The target was a zinc finger CHCC-type domain-containing protein from Hyphomicrobiales.

Target sequence: MAENQTPHFQNTDGHSEIEIPVKKFKCIGAYPPHDHPHIFLDMGKNKNIVCPYCSTKFTLNETLSARETIPTNCVVEQ

Starting antibody Fv, numbered sequentially along each chain: VH: EVQLVESGGGLVQPDGSLRLSCAVSGYSFSSYYAMNWIRQAPGKGLEWVASVFGTGNTFYNPSVKGRITISRDDSKNTFYLQMNSLRAEDTAVYYCARSPFKNGEGGLGVWGQGTLVTVSS VL: DIQLTQSPSSLSASVGDRVTITCRASQSLNFLGYNYLNWYQQKPGKAPKLLIYAADELKSGVPSRFSGSGSGTDFTLTISSLQPEDFATYYCQQGFFELQTFGQGTKVEIK

The predicted pose of the binder on its target:
Amino acid sequence: MAENQTPHFQNTDGHSEIEIPVKKFKCIGAYPPHDHPHIFLDMGKNKNIVCPYCSTKFTLNETLSARETIPTNCVVEQ
Amino acid sequence: EVQLVESGGGLVQPDGSLRLSCAVSGYSFSSYYAMNWIRQAPGKGLEWVASVFGTGNTFYNPSVKGRITISRDDSKNTFYLQMNSLRAEDTAVYYCARSPFKNGEGGLGVWGQGTLVTVSS
Amino acid sequence: DIQLTQSPSSLSASVGDRVTITCRASQSLNFLGYNYLNWYQQKPGKAPKLLIYAADELKSGVPSRFSGSGSGTDFTLTISSLQPEDFATYYCQQGFFELQTFGQGTKVEIK
């Protein structure tokens, strides 16, 4: 998958958990200029993963559409 | 003024072990900064080795993963690089350096003076 | 991972010359308008010193003859009028998208 096509998620608002529709993604933490190093995360066989930079827990929710998160608006629009 | 001082370098045999220290003065460790080890082989460029972040999470160059461990001791304001199974290619000056946690606030802005590790049979 | 390639690998210049060094990244370093590329100066026997961060932000205390420019994959460090203390090796670096990487360095020597 090309770098620009990998879904990116953000947690500027500091949620403890974000539900996302995919297992493979990038976390940026807060929006620039407050972002941490952008990290590729893969849940593998699990239904969740914790970002090692910002400690956000991302949980798979396969009922979400490709641009949907819970809480809303955690997708980075590129 | 923040200062970083490396120590623990020296001559070591192949397959040997060594622990480097980076003593930090002028601030306490915090979530606002990451601590990094950068190395430079004689006559060569800079290579990132490992980082530890304010969350305690650690990251490694794949070339050294499994042989090298970064850690920190907040009560001593010191962080460490434990190096095992050393090889000739690990010969380098090892620098510790501080970076901001957040990308838009700068790069590796504070450096120590380095400590030399020589791996020789 | 992201590879950084500097050009030239070395150069000879005289005091007063305008010097430019380029750094090319294997992937774009632009994200939402921010370019995550830093520049360092290193003199023999000394630790590197940060000059420029975020592609074009001059670190406090660095002389204004140093400037950075570029976006995406192509970046330039410029020294507008080379001084005797500027003979050194210069490195570009990134650590914001993947594992941290440095360019191979550019040595600036006295002609």

All structures and binding effects described here were computed, and none was measured.

## Variant 1: heavy N103D, light F31L

With heavy N103D and light F31L, predicted affinity fell. Heavy N103, in CDR-H3, had hydrogen-bonded to the backbone of target D35 and H36, while light F31, in CDR-L1, lay against target H8, I28, P32, H38 and V76. The variant could not be docked with confidence, so the cause was unclear, and the starting antibody remained the working design.

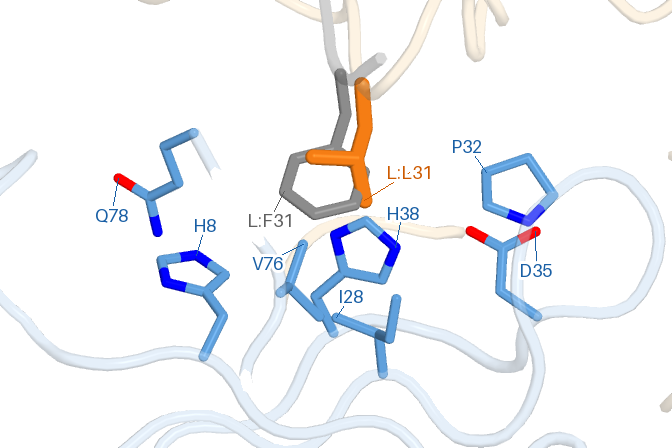
Light F31L near target H8, I28, P32, H38 and V76, with the old side chain gray, the new one orange and target residues blue. Throughout, dashed lines are the polar contacts of just the one model drawn; the discussion ignores those that don't recur across predictions.

## Variant 2: heavy F53L/K102R

Our model estimated that heavy F53L/K102R boosted binding. In CDR-H2, leucine kept the contact with target Y53 but gave up P37. Lysine at heavy 102 had only rested against target H34, whereas arginine also reached D35 and hydrogen-bonded to the H34 backbone. Its guanidinium group, a versatile hydrogen-bond donor, may have suited this loop, though the leucine could also have contributed. Both mutations entered the working design.

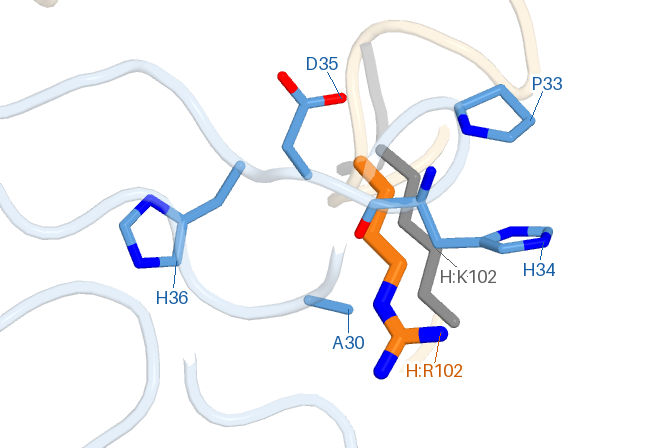
Heavy K102R beside target H34, D35 and H36.

## Variant 3: light Y36R

When light Y36R was introduced, predicted binding declined sharply. The CDR-L1 tyrosine had both packed against target D35 and hydrogen-bonded to it. Arginine made a salt bridge instead, but heavy G104 lost its backbone bond to target P33, and heavy F59 lost P52. Pairing the charges apparently could not replace the ring's fit, and the tyrosine stayed.

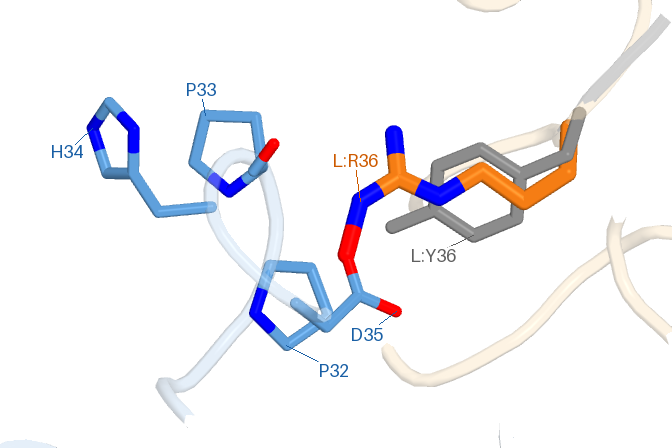
Light Y36R beside target P33, H34 and D35.

## Variant 4: light F97D

With light F97D, predicted affinity rose. This CDR-L3 phenylalanine had only grazed target K26, P37 and H38, and aspartate likewise just brushed P37 and H38. Neighboring light E98 gained a contact with target Y53. Replacing an underused hydrophobic ring may have let the loop settle, although the contacts offered little explanation. The mutation was kept.

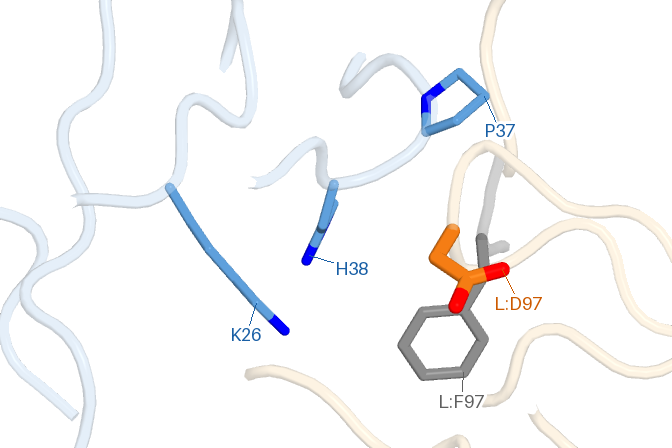
Light F97D near target K26, P37 and H38.

## Variant 5: light G95D/F96Y/Q100P

Our model estimated that light G95D/F96Y/Q100P boosted binding greatly. Tyrosine at 96 kept the phenylalanine's packing and backbone hydrogen bond with target H38, and added packing and a hydrogen bond with target E3. Light D95 and P100 made no lasting target contact, but may have shaped CDR-L3, so the gain could not be assigned to tyrosine alone. Elsewhere, heavy R102 picked up target H36 and light Y36 picked up H38, while heavy N103 let go of D35 and P37. All three mutations joined the working design.

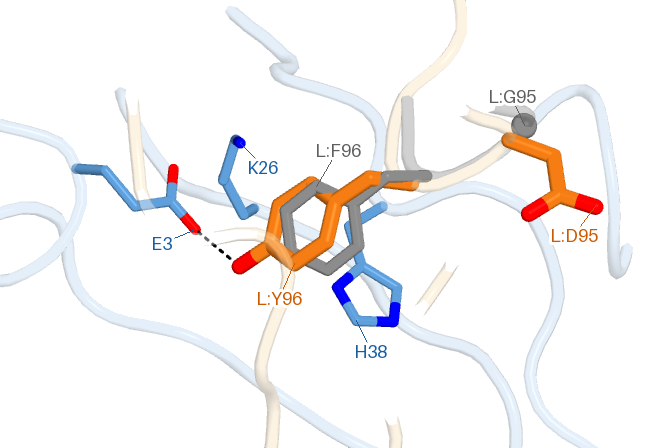
Light F96Y and G95D with target E3, K26 and H38.

## Variant 6: heavy R102K, light Y34F/Y96G

When heavy R102K and light Y34F/Y96G were introduced, predicted binding declined steeply. Lysine still touched target H34 but lost the bond to its backbone and the contact with H36. Light F34 held target P32 but not P33, and glycine at light 96 kept only the backbone bond to H38. The losses probably added up, and the variant was dropped.

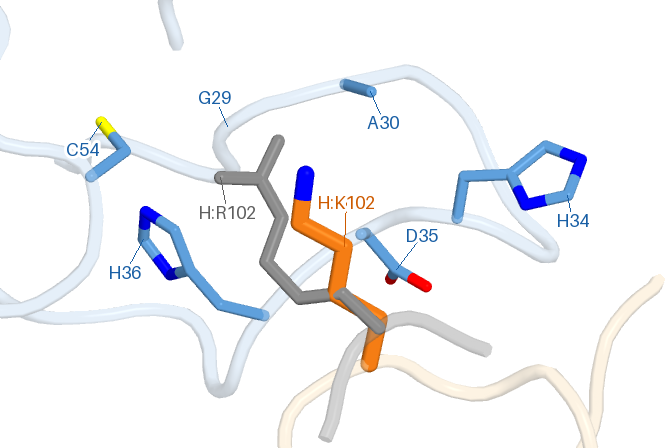
Heavy R102K beside target H34, D35 and H36.

## Variant 7: light F31I/Y34F

With light F31I/Y34F, predicted affinity stayed about where it was. Phenylalanine at 34 covered target P32 and P33 as tyrosine had, suggesting that the hydroxyl was dispensable. Isoleucine at 31 retained only H38 from a broad target patch, and light Y96 lost target E3. The contacts did not explain why this cost so little. The working design was unchanged.

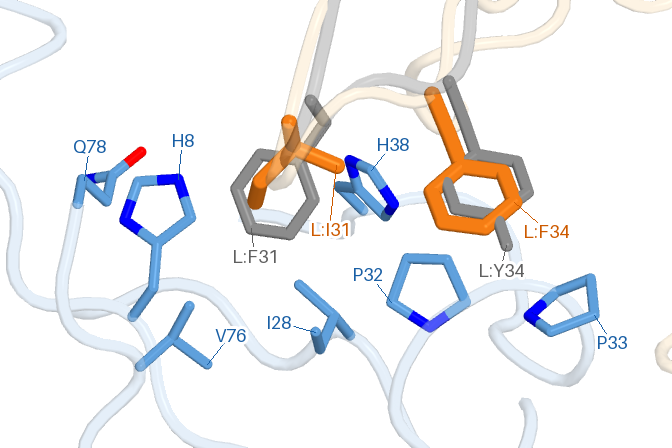
Light F31I and Y34F near target I28, P32, P33, H38 and V76.

## Variant 8: heavy F59K/R102M, light F31L

Our model estimated that heavy F59K/R102M with light F31L diminished binding substantially. Heavy F59 had packed against target P52 and Y53, whereas lysine only skimmed P37 and Y53. Methionine at heavy 102 touched target H36 but lacked a side-chain donor for the H34 backbone. Light L31 covered less than phenylalanine, and light Y96 traded target E3 for H8. Given variant 7, the heavy mutations seemed the likelier cause. None was kept.

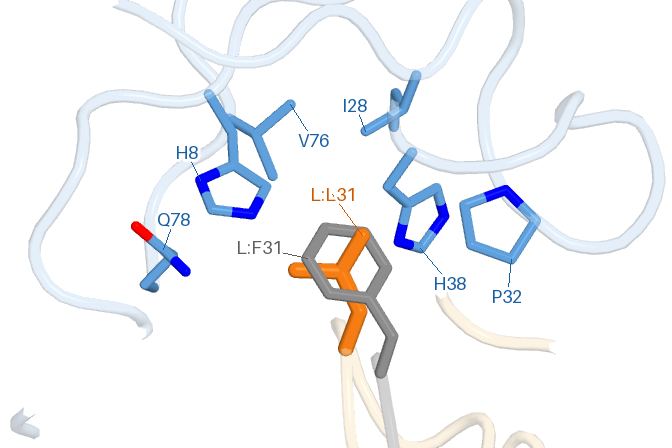
Light F31L among target H8, I28, P32, H38, V76 and Q78.

## Variant 9: heavy R102F, light F31L/Y96F

When heavy R102F and light F31L/Y96F were introduced, predicted binding dropped a long way. Heavy F102 lay against target H34 without hydrogen-bonding, and light F96 held H38 but no longer engaged E3. Light L31 kept only target I28, H38 and Q78. Nonpolar side chains seemed a poor exchange for the two hydrogen-bond donors, and the variant was set aside.

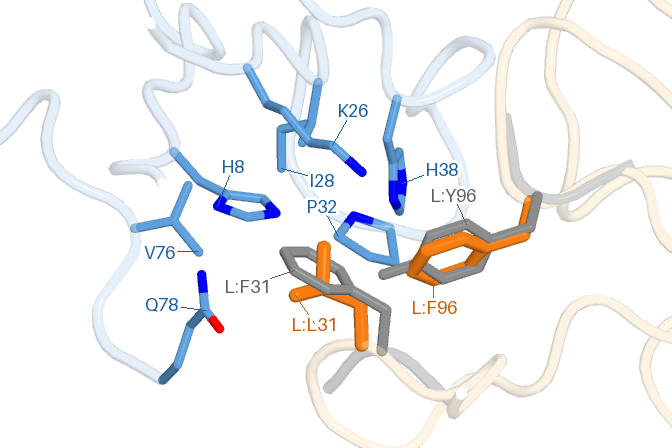
Light F31L and Y96F near target H8, I28, P32 and H38.

## Variant 10: light Y34L/Y36P

With light Y34L/Y36P, predicted affinity fell sharply. These tyrosines had covered target P32, P33, D35 and H38. No reliable binding arrangement emerged for the variant. Aromatic rings pack well against prolines, and a proline at light 36 could both remove the bond to D35 and distort the antibody's backbone. Both tyrosines stayed.

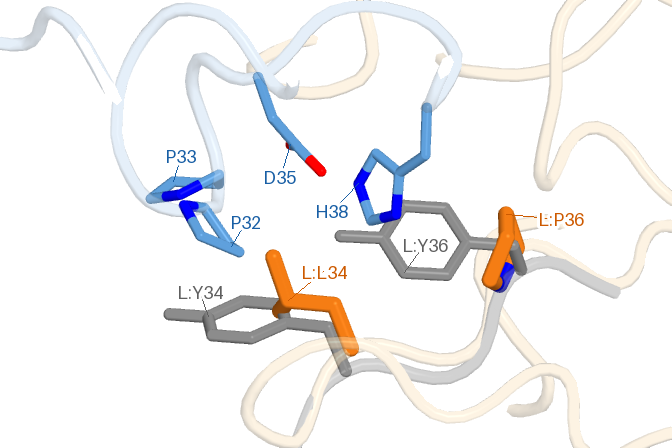
Light Y34L and Y36P, overlaid on the working design's pose, with target P32, P33, D35 and H38.

## Variant 11: heavy F101R

Our model estimated that heavy F101R greatly diminished binding. The CDR-H3 phenylalanine had packed against target H36 and Y53. Arginine replaced this with a hydrogen bond to the Y53 backbone, and adjacent heavy R102 lost its hold on H34 and H36. The ring probably both filled this site and positioned its neighbor, and it was retained.

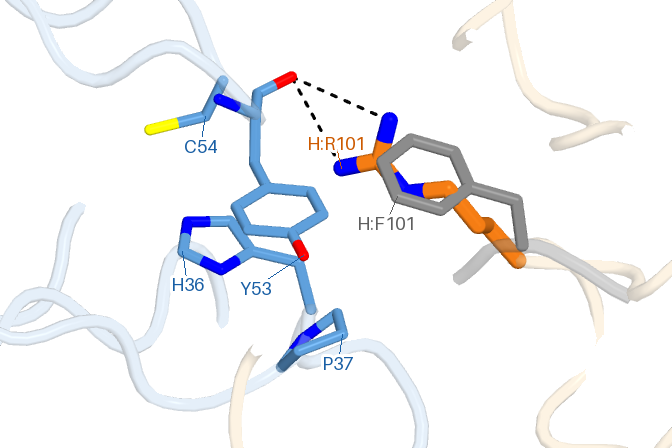
Heavy F101R near target H36, P37, Y53 and C54.

## Variant 12: heavy L53F/F101V, light L32R

When heavy L53F/F101V and light L32R were introduced, predicted binding declined markedly. Heavy 53 still touched target Y53, and light R32 kept Y31 while adding a bond to the E77 backbone. Heavy V101, however, hardly reached target D35 and H36, and heavy R102 again lost its H34 hydrogen bond. As in variant 11, removing the ring at 101 was a likely cause. The variant was discarded.

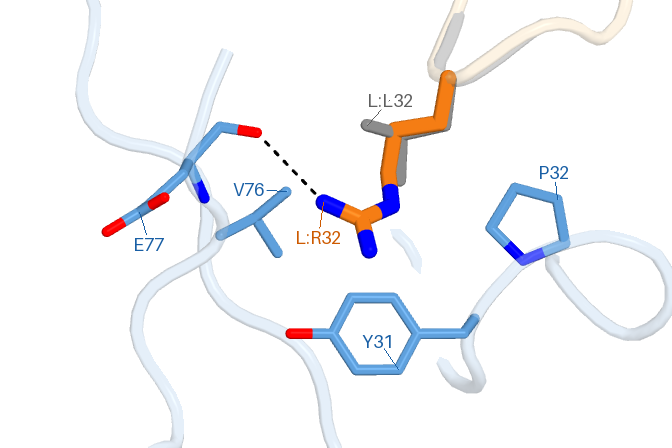
Light L32R near target Y31, P32, V76 and E77.

## Variant 13: heavy F59L, light L32V/E98V

With heavy F59L and light L32V/E98V, predicted affinity fell considerably. Heavy L59 kept target Y53 but lost P52, light V32 shifted from Y31 to P32, and light V98 kept I39 but lost Y53. The hydrogen bonds from heavy R102 to target H34 and light Y96 to E3 also disappeared. Smaller side chains may have loosened the fit, and none was adopted.

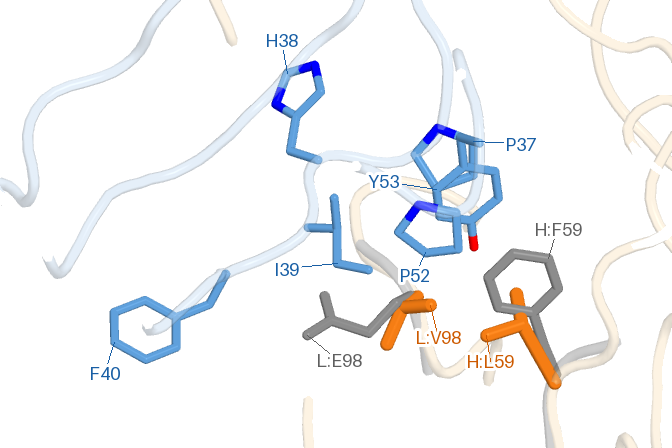
Light E98V and heavy F59L near target I39, P52 and Y53.

## Variant 14: heavy L53M/R102F, light D97G

Our model estimated that heavy L53M/R102F with light D97G weakened binding severely. Heavy M53 still packed against target Y53, but F102 again lacked the H34 backbone bond and the H36 contact. Light G97 was as peripheral as aspartate, yet its neighbors Y96 and E98 lost target E3 and Y53, respectively, perhaps because glycine loosened the loop. The working design stood.

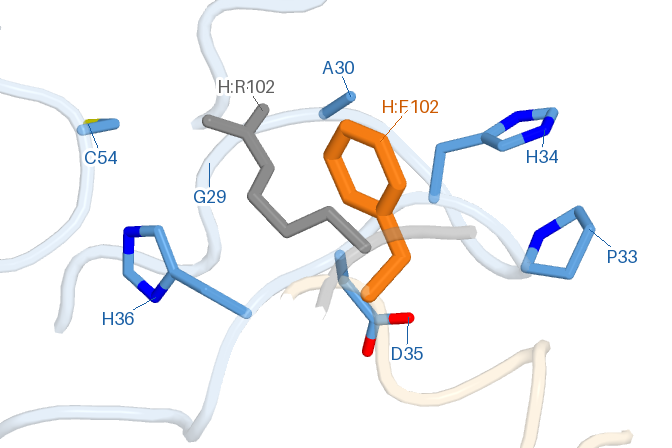
Heavy R102F beside target P33, H34, D35 and H36.

## Variant 15: heavy R102Q, light Q27R/D97Y

When heavy R102Q and light Q27R/D97Y were introduced, predicted binding declined sharply. Glutamine preserved packing against target H34 and H36 but not the backbone bond, perhaps for lack of reach. Light 27 lost its faint contact with target E3. Light Y97 packed against target H38, while light Y36 lost that contact and heavy G104 lost its bond to P33. These mutations were not kept.

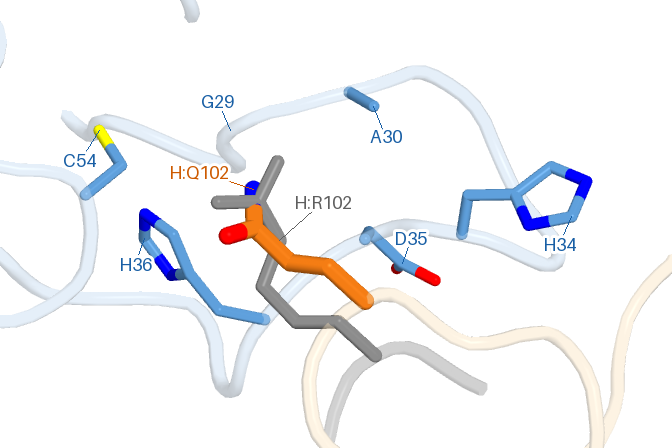
Heavy R102Q beside target H34, D35 and H36.

## Variant 16: heavy N103Q, light F31I/L32H

With heavy N103Q and light F31I/L32H, predicted affinity fell steeply. Heavy 103 was marginal before and after, and light H32 kept target Y31. Light I31 lost target H8, I28 and Q78, heavy R102 lost H36, and light Y96 swapped E3 for H8. Since F31I had been tolerated in variant 7, the other mutations or the combination probably mattered, though the contacts did not settle it. The variant was dropped.

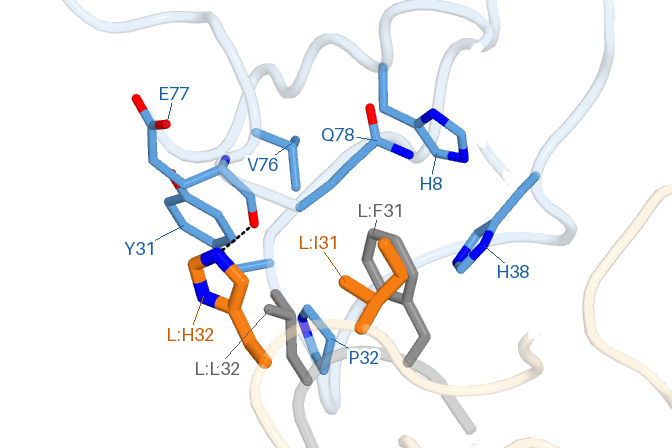
Light F31I and L32H near target H8, Y31, P32, H38 and V76.

## What the predictions favored

The best design was variant 5, carrying heavy F53L/K102R and light G95D/F96Y/F97D/Q100P. It had a confidently modelled interface and was predicted to bind far better than the starting antibody.

Final sequence: VH: EVQLVESGGGLVQPDGSLRLSCAVSGYSFSSYYAMNWIRQAPGKGLEWVASVLGTGNTFYNPSVKGRITISRDDSKNTFYLQMNSLRAEDTAVYYCARSPFRNGEGGLGVWGQGTLVTVSS VL: DIQLTQSPSSLSASVGDRVTITCRASQSLNFLGYNYLNWYQQKPGKAPKLLIYAADELKSGVPSRFSGSGSGTDFTLTISSLQPEDFATYYCQQDYDELPTFGQGTKVEIK

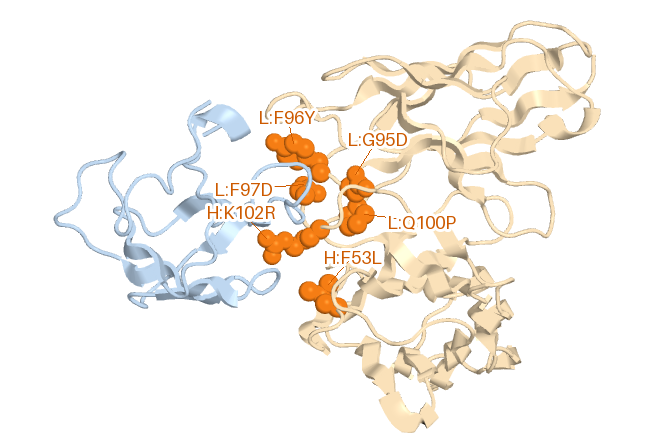
The final complex, with the target pale blue, the antibody pale orange and side chains that differ from the start as orange spheres.

The predictions favored aromatic rings along the target's proline- and histidine-rich loop from Y31 to H38, and around P52 and Y53. The clearest cases, each tested alone, were heavy F101 against target H36 and Y53, and light Y36 against D35. Arginine was a poor substitute at both, despite making new polar contacts.

Arginine was favored at heavy 102, where it bonded to the target's H34 backbone. Every replacement fared much worse, though always alongside other mutations. Combined changes also supported phenylalanine at heavy 59 over target P52 and Y53, and tyrosine at light 96 between target E3 and H38. Light 34 accepted either tyrosine or phenylalanine over the target's prolines, and light 31 tolerated isoleucine in one pairing despite losing much of its packing.

At the edge of the interface, light 97 did better with aspartate than with phenylalanine. Overall, the predictions favored keeping the central rings and the hydrogen bonds to the target loop's backbone, and avoiding smaller or charged residues where a ring already fitted.